Q: The target is a Rap1a/Tai family immunity protein from Polynucleobacter: MKYRLYILASSLYVMATAQAVAQEKIRVPSTQEVISTCKTPSSPESRSFCIGYVTAVYDSYMVSRKPKKVESLICMNQPASTRDEVIADLTKWSDKHPEYAMEPAAGNILRFFSERFPCKKSVKR

The starting binder is a 114-residue nanobody: QVQLVESGGGLVQAGGSLRLSCAASGSIISDYVTGWYRQAPGKQRELVAAISSGGTIYYADSVKGRFTLSRDNAKNTVYLQMNSLKPEDTAVYYCNVGNSPDYWGQGTQVTVSS

The predicted pose of the binder on its target:
Amino acid sequence: MKYRLYILASSLYVMATAQAVAQEKIRVPSTQEVISTCKTPSSPESRSFCIGYVTAVYDSYMVSRKPKKVESLICMNQPASTRDEVIADLTKWSDKHPEYAMEPAAGNILRFFSERFPCKKSVKR
Amino acid sequence: QVQLVESGGGLVQAGGSLRLSCAASGSIISDYVTGWYRQAPGKQRELVAAISSGGTIYYADSVKGRFTLSRDNAKNTVYLQMNSLKPEDTAVYYCNVGNSPDYWGQGTQVTVSS
């Protein structure tokens, strides 16, 4: 009866690199990060993110005006524009403003909306 | 995932010129806004010049007419030609691809002596 020597050669520990899951911080996306998802025609997921983000920014702005009756700077024209037209206009506007690329996306989306859908000037008192 | 290597900084006398380079990998710079920022000691980082994917170029008022931004898509590289340098241009210069606001690299020092 002979003892088997287990050579740990089969336990050449494949150092499975511990792929530590990077801990992501909550951060505000830049204008270029959001706009790039609007320009990606081959990915329905990217398109849905773009539409959802832009819509959420606008809706949050409008909701924030109601409790204080603060005047809106955005006056949406219902019959003139489709969602796809507005997104296309946003990407064109962004391309004309490379200085905004690293700024928070939410602020620039609202800036775009206020320029694209301005409210009429108040009548003088 | 974007890797940026800034180079071309140094010490130069007022009125002199330098050319900064930013070579990128992991992202195609022509698909994004790319540009140069600078930070002087005790100051906030400021945008110097940027080029959009469509080729629109922005310059800060303090550098207009003295600095020229260009992009070489074949080399995936952005250049900043800095002419008529002033002591107030002294700063660390960083390039960035606008898709990665958290990646600033180490930067390149530009020092302009009187």

Where do they meet?

A: On a mostly helical site. The binder's CDR2 lies against target D95, K96, P98 and E99 and reaches K39, while CDR1 meets target Q32, P98 and A101. Framework and CDR3 residues surround target M102. Numbering is sequential along each chain, with no antibody scheme. All structures and binding outcomes here are computed predictions, without experimental support.

Q: Binder N96, in CDR3, rests against target M102. What is the expected outcome of N96G?

A: Probably much weaker binding, so the starting design remains the current lead. No reliable bound arrangement emerges. Removing the side chain may cost packing or loosen the base of the loop.

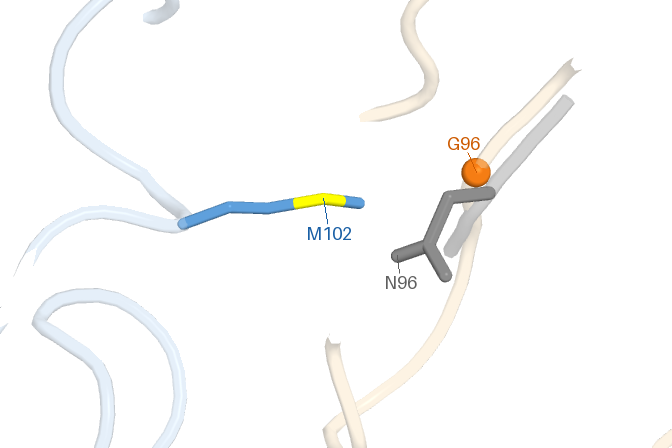
N96G near target M102, with the old side chain in gray, the new residue in orange and the target in blue. These views use one predicted model apiece and draw its polar contacts as dashes; the text follows the consensus of the predictions, so the two can differ.

Q: In CDR3, N99 grazes target Q32, E33 and S36, and D102 grazes target R27. Does a candidate with N99G and D102T outperform the current lead?

A: Yes, it is predicted to bind better, and both mutations carry forward. G99 stays in slight contact with target Q32 and E33, while T102 settles against target M102. Glycine may make room, and losing aspartate may help near acidic target E33, but neither mutation can take sole credit.

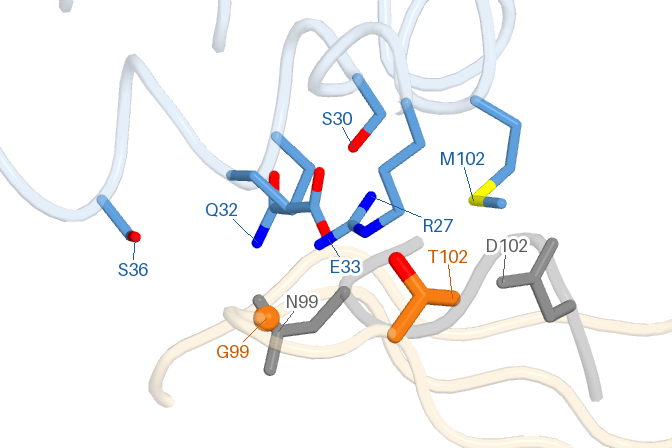
N99G and D102T with target R27, S30, Q32, E33, S36 and M102.

Q: A50, in CDR2, sits against target P98. Does A50Y damage the interface?

A: Yes, predicted binding suffers badly, and the mutation is dropped. The candidate has no dependable placement, plausibly because a tyrosine ring cannot fit where a methyl group meets the proline.

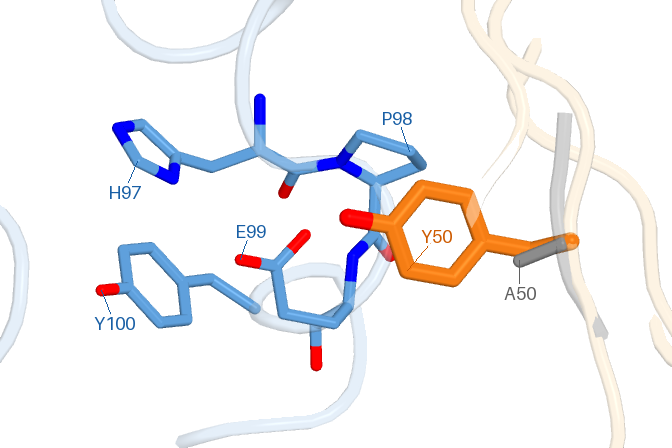
A50Y overlaid on the earlier pose, with target H97, P98, E99 and Y100.

Q: V33 in CDR1 contacts target Q32, P98 and A101, and T56 in CDR2 contacts target K96 and P98. Are V33P and T56V worth making together?

A: Probably not; binding is predicted to fall sharply, so the current lead stays. Binder P33 loses target P98, and V56 loses target K96. Proline may distort CDR1, though this pair alone cannot assign blame.

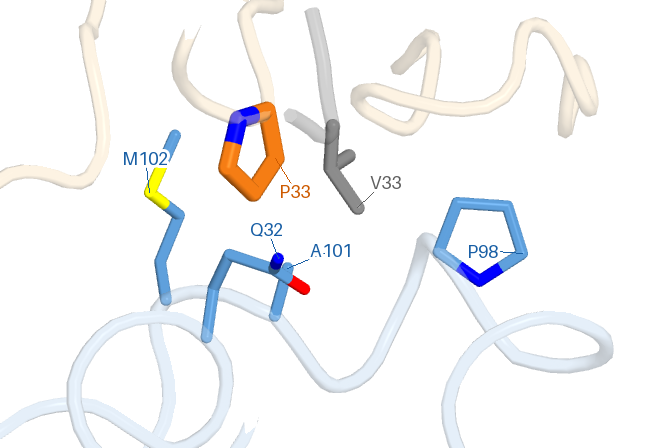
V33P with target Q32, P98, A101 and M102.

Q: Binder G99 only brushes target Q32 and E33. Is G99V favorable?

A: No, it is predicted to be unfavorable and is not kept. Valine brushes only target E33, although binder V33 gains a backbone hydrogen bond to target Q32. The loop may need glycine's small size or flexibility.

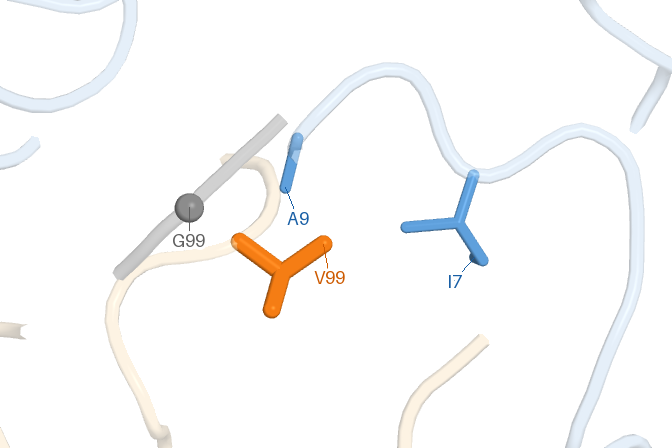
G99V, with the earlier binder overlaid on the new pose and target I7 and A9 drawn.

Q: Binder T56 lies against target K96 and P98. Does T56V alone improve the fit?

A: No, predicted binding is about unchanged, and threonine stays. The similarly shaped valine keeps both contacts, so the hydroxyl seems dispensable. This points to V33P as the likely cause of the earlier pair's decline.

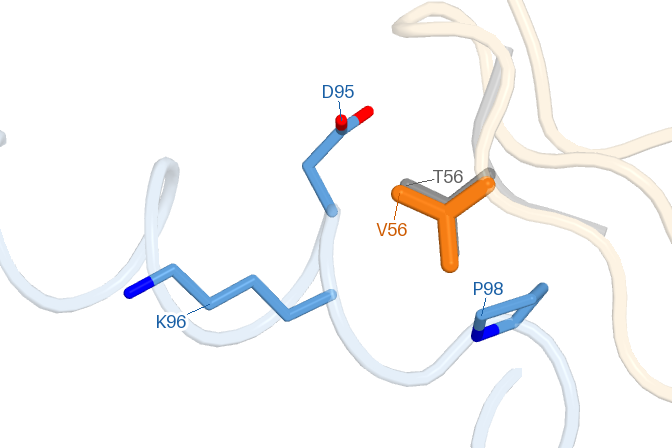
T56V with target D95, K96 and P98.

Q: Y58, in CDR2, leans on target E99. What should be expected of Y58F?

A: Probably unchanged binding, and the current lead keeps tyrosine. Phenylalanine makes the same modelled contact, suggesting that the ring does the work.

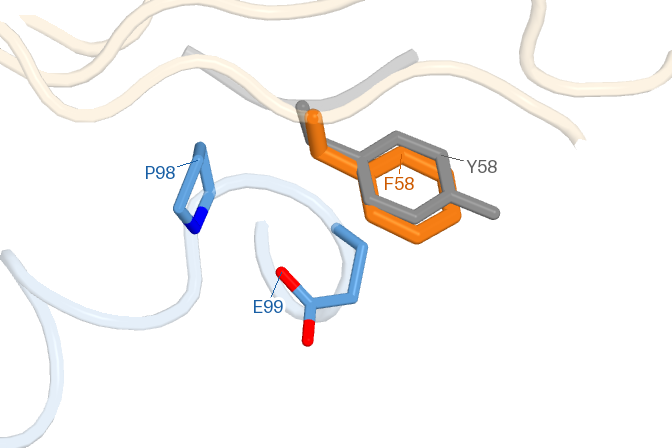
Y58F with target P98 and E99.

Q: Back at binder T56, beside target K96 and P98, does T56I outperform the current lead?

A: No, it is predicted to underperform and is set aside. Isoleucine touches the same residues, so the contacts do not explain the drop. Since valine is tolerated, the extra bulk may be responsible.

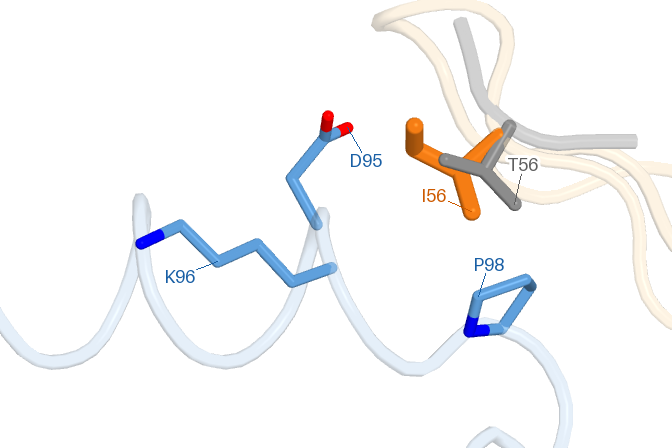
T56I with target D95, K96 and P98.

Q: S53 in CDR2 hydrogen-bonds to target K39 and D95, and S100 in CDR3 rests on target E33. Do S53T and S100W together harm the interface?

A: Yes, binding is expected to suffer, and neither is kept. T53 preserves those bonds, W100 spreads over target P29, E33, V34 and F49, and binder T102 gains a hydrogen bond to target Q32. These added contacts leave the decline unexplained, and either mutation could cause it.

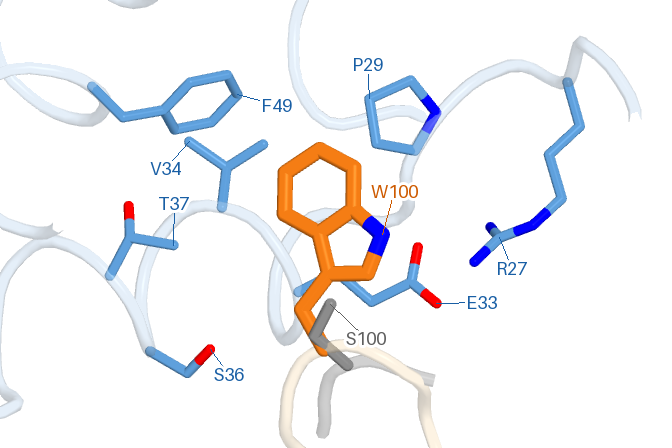
S100W with target residues including P29, E33, V34 and F49.

Q: In the current lead, Y32 of CDR1 lies against target S36. Is Y32E worth it?

A: Probably, yes. A gain in binding is predicted, and this candidate becomes the current lead. Glutamate hydrogen-bonds to target S36 and forms a salt bridge with target K39. A carboxylate likely suits that hydroxyl and positive charge better than an aromatic ring does.

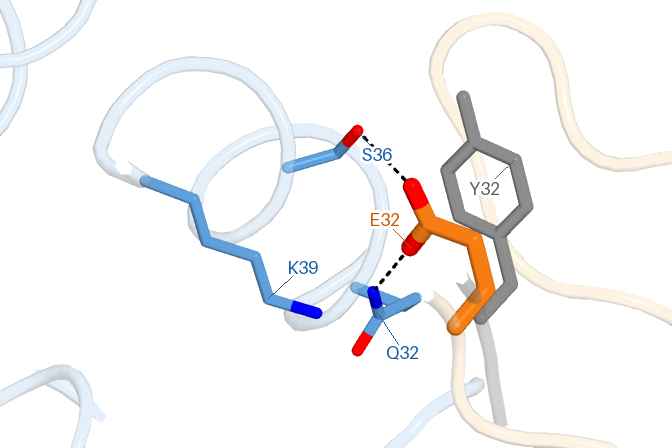
Y32E with target Q32, S36 and K39.

Q: Binder G99 now skims target Q32, E33 and S36, while S100 contacts target E33. Is G99Y with S100N a favorable change?

A: No, the prediction is strongly unfavorable, and both are discarded. There is no trustworthy complex to inspect. Crowding at binder position 99 would fit the valine result, but S100N may contribute.

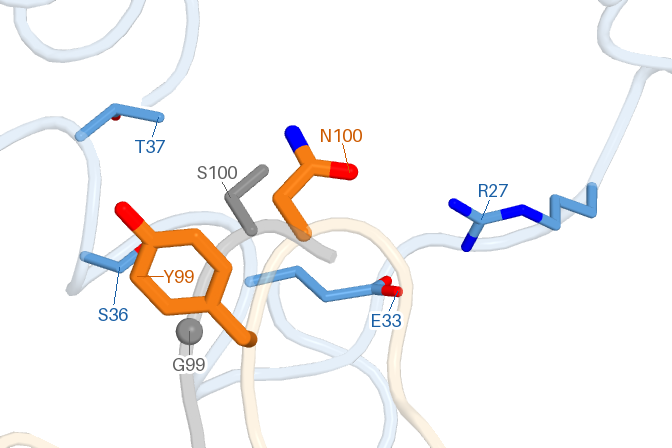
G99Y and S100N with target R27, E33, S36 and T37.

Q: Binder S100 meets target E33, and T102 now only brushes target S30, E33 and M102. Do S100Y and T102L improve complementarity?

A: No, predicted binding worsens, and the current lead stands. Y100 still meets target E33, and L102 meets target R27. Binder N96 gains contact with target M102, and G99 and P101 with target S30. However, binder E32 loses its bonds to target S36 and K39, and D31 loses its backbone bond to that lysine. The new CDR3 contacts may come at CDR1's expense.

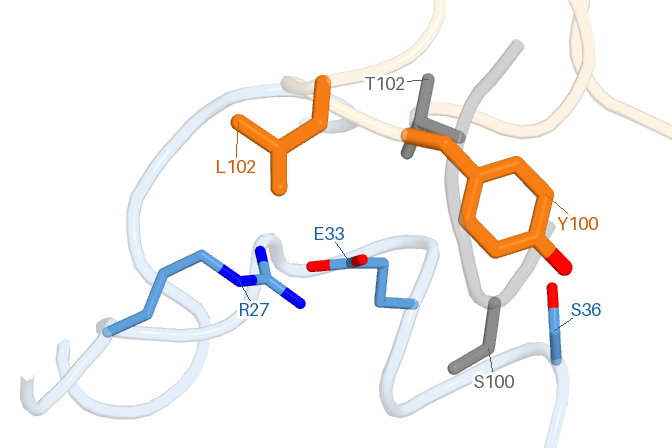
S100Y and T102L, with the earlier binder overlaid on the new pose, near target R27, E33 and S36.

Q: G55 in CDR2 just reaches target D95, and binder N96 just reaches target M102. What is expected from G55H with N96L?

A: Probably little change in binding, so neither is adopted. H55 makes no lasting target contact. L96 and binder T102 press on target M102, and G99's backbone bonds to target Q32, but binder S52, S53 and G54 lose hydrogen bonds to target D95. The gains and losses may cancel.

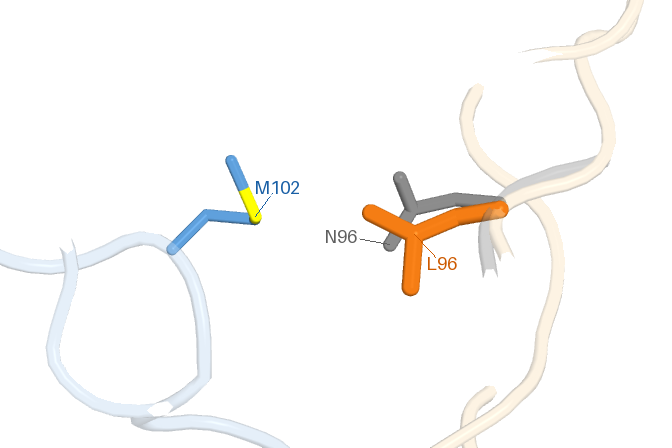
N96L with target M102.

Q: Binder A50 rests on target P98, and G99 grazes target Q32, E33 and S36. Does A50V with G99M beat the current lead?

A: No, it is predicted to do far worse and is dropped. No convincing bound position emerges. Both mutations enlarge small residues where other replacements also fare poorly, so either could cause crowding.

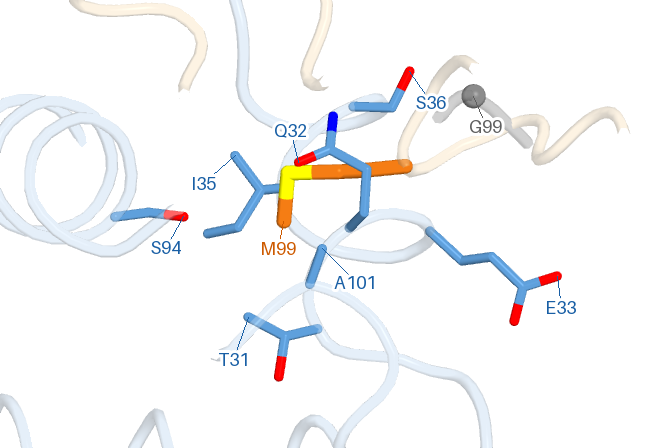
G99M overlaid on the earlier pose, with target residues including Q32, E33 and S36.

Q: Binder N96 has only slight contact with target M102. Does N96I damage the interface?

A: No, binding is predicted to hold, though the mutation is not carried forward. Isoleucine has no consistent target contact. Binder G99 gains a backbone bond to target Q32 and T102 settles on target M102, apparently without net benefit.

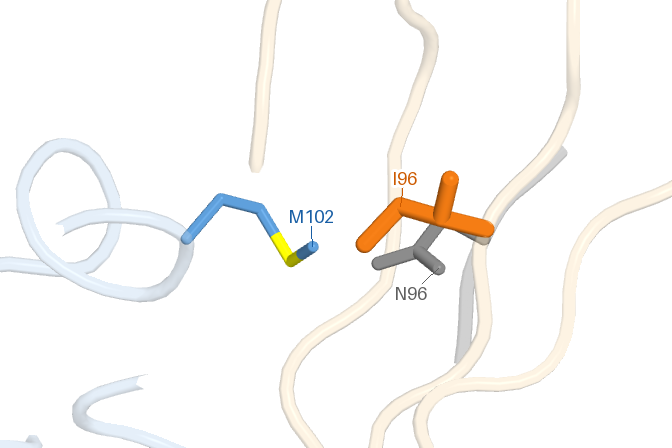
N96I with target M102.

Q: Given binder G99's light contact with target Q32, E33 and S36, is the polar mutation G99Q worthwhile?

A: Probably not; binding is predicted to fall, so glycine stays. Glutamine only skims target E33 and S36, while binder E32 loses its hydrogen bond and salt bridge. Even a polar side chain here may push CDR1 out of position.

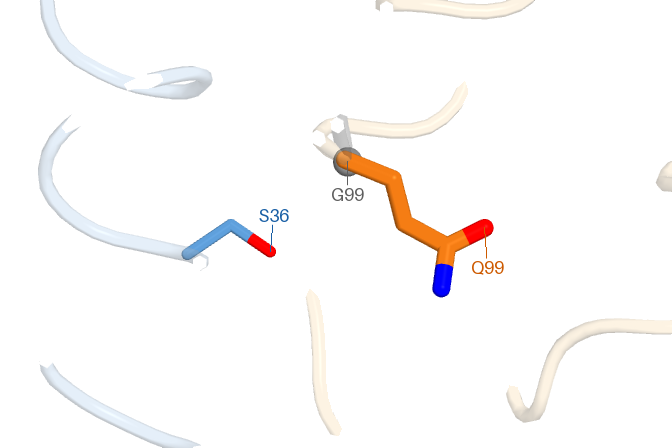
G99Q with target S36.

Q: Binder E32 bonds to target S36 and K39, and N96 brushes target M102. Is E32Q with N96G favorable?

A: No, predicted binding is far weaker, and neither is kept. The binder cannot be placed reliably. Glutamine lacks the charge for a salt bridge, but N96G alone has a similar effect on the starting design, so the cost of E32Q is unclear.

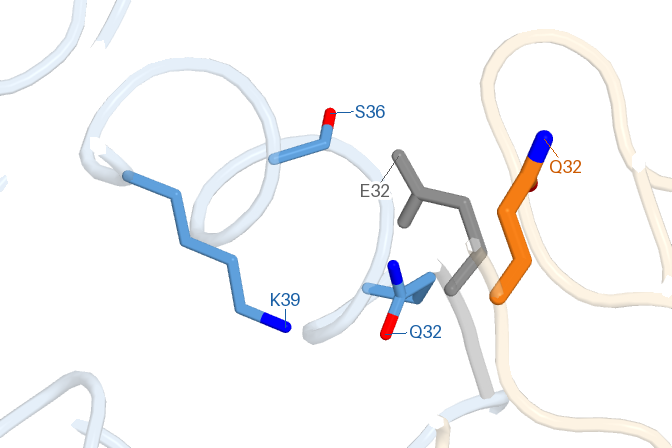
Binder E32Q with target Q32, S36 and K39.

Q: With binder N96 still at the edge of target M102, does N96M improve the fit?

A: Yes, predicted binding improves, making this the current lead. Methionine itself only grazes target A101. Binder G99 gains a backbone hydrogen bond to target Q32, and T102 bonds to target E33 through both backbone and side chain. The benefit may be indirect, with flexible methionine seating CDR3 in a way that branched leucine and isoleucine do not.

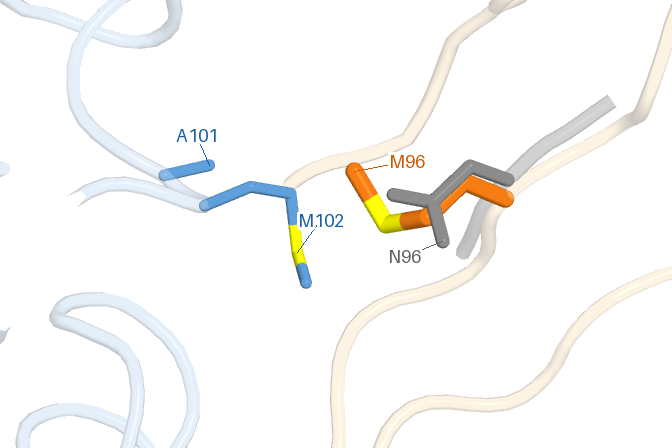
N96M with target A101 and M102.

Q: Which design comes out best overall?

A: The one carrying Y32E, N96M, N99G and D102T: QVQLVESGGGLVQAGGSLRLSCAASGSIISDEVTGWYRQAPGKQRELVAAISSGGTIYYADSVKGRFTLSRDNAKNTVYLQMNSLKPEDTAVYYCMVGGSPTYWGQGTQVTVSS

It is predicted to bind far better than the starting design, and its interface is modelled with confidence.

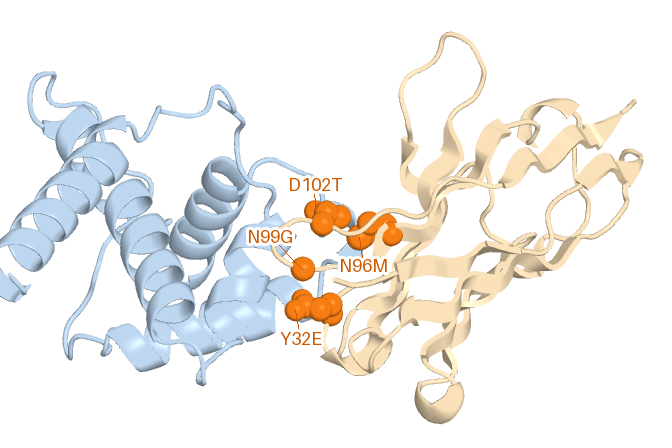
The whole final complex, with the target in pale blue, the binder in pale orange and side chains changed from the start as orange spheres.

Q: What does this target want from a binder?

A: The predictions favor small residues around target D95 and P98. Binder S52, S53 and G54 hydrogen-bond to the aspartate, while V33, A50 and T56 fit around the proline. Binder position 56 accepts threonine or valine, and position 58 accepts tyrosine or phenylalanine, joining L47 against target E99. Framework Y37 and W104 give target M102 an aromatic surface.

They also favor glutamate at binder position 32, near target S36 and K39. In the final model it keeps the hydrogen bond to S36, though the salt bridge is not evident, and binder D31's backbone holds the lysine. In CDR3, the favored combination is methionine at 96, glycine at 99 and threonine at 102, with the latter two bonding to target Q32 and the threonine also to target E33.

On the binder, the predictions argue against glycine at 96, larger residues at 50 or 99, isoleucine at 56 and probably proline at 33. Enlarging S100 also looks unpromising, although that evidence comes only from paired mutations. Extra contacts alone do not ensure a predicted gain, especially when they cost the polar bonds to target S36, K39 or D95.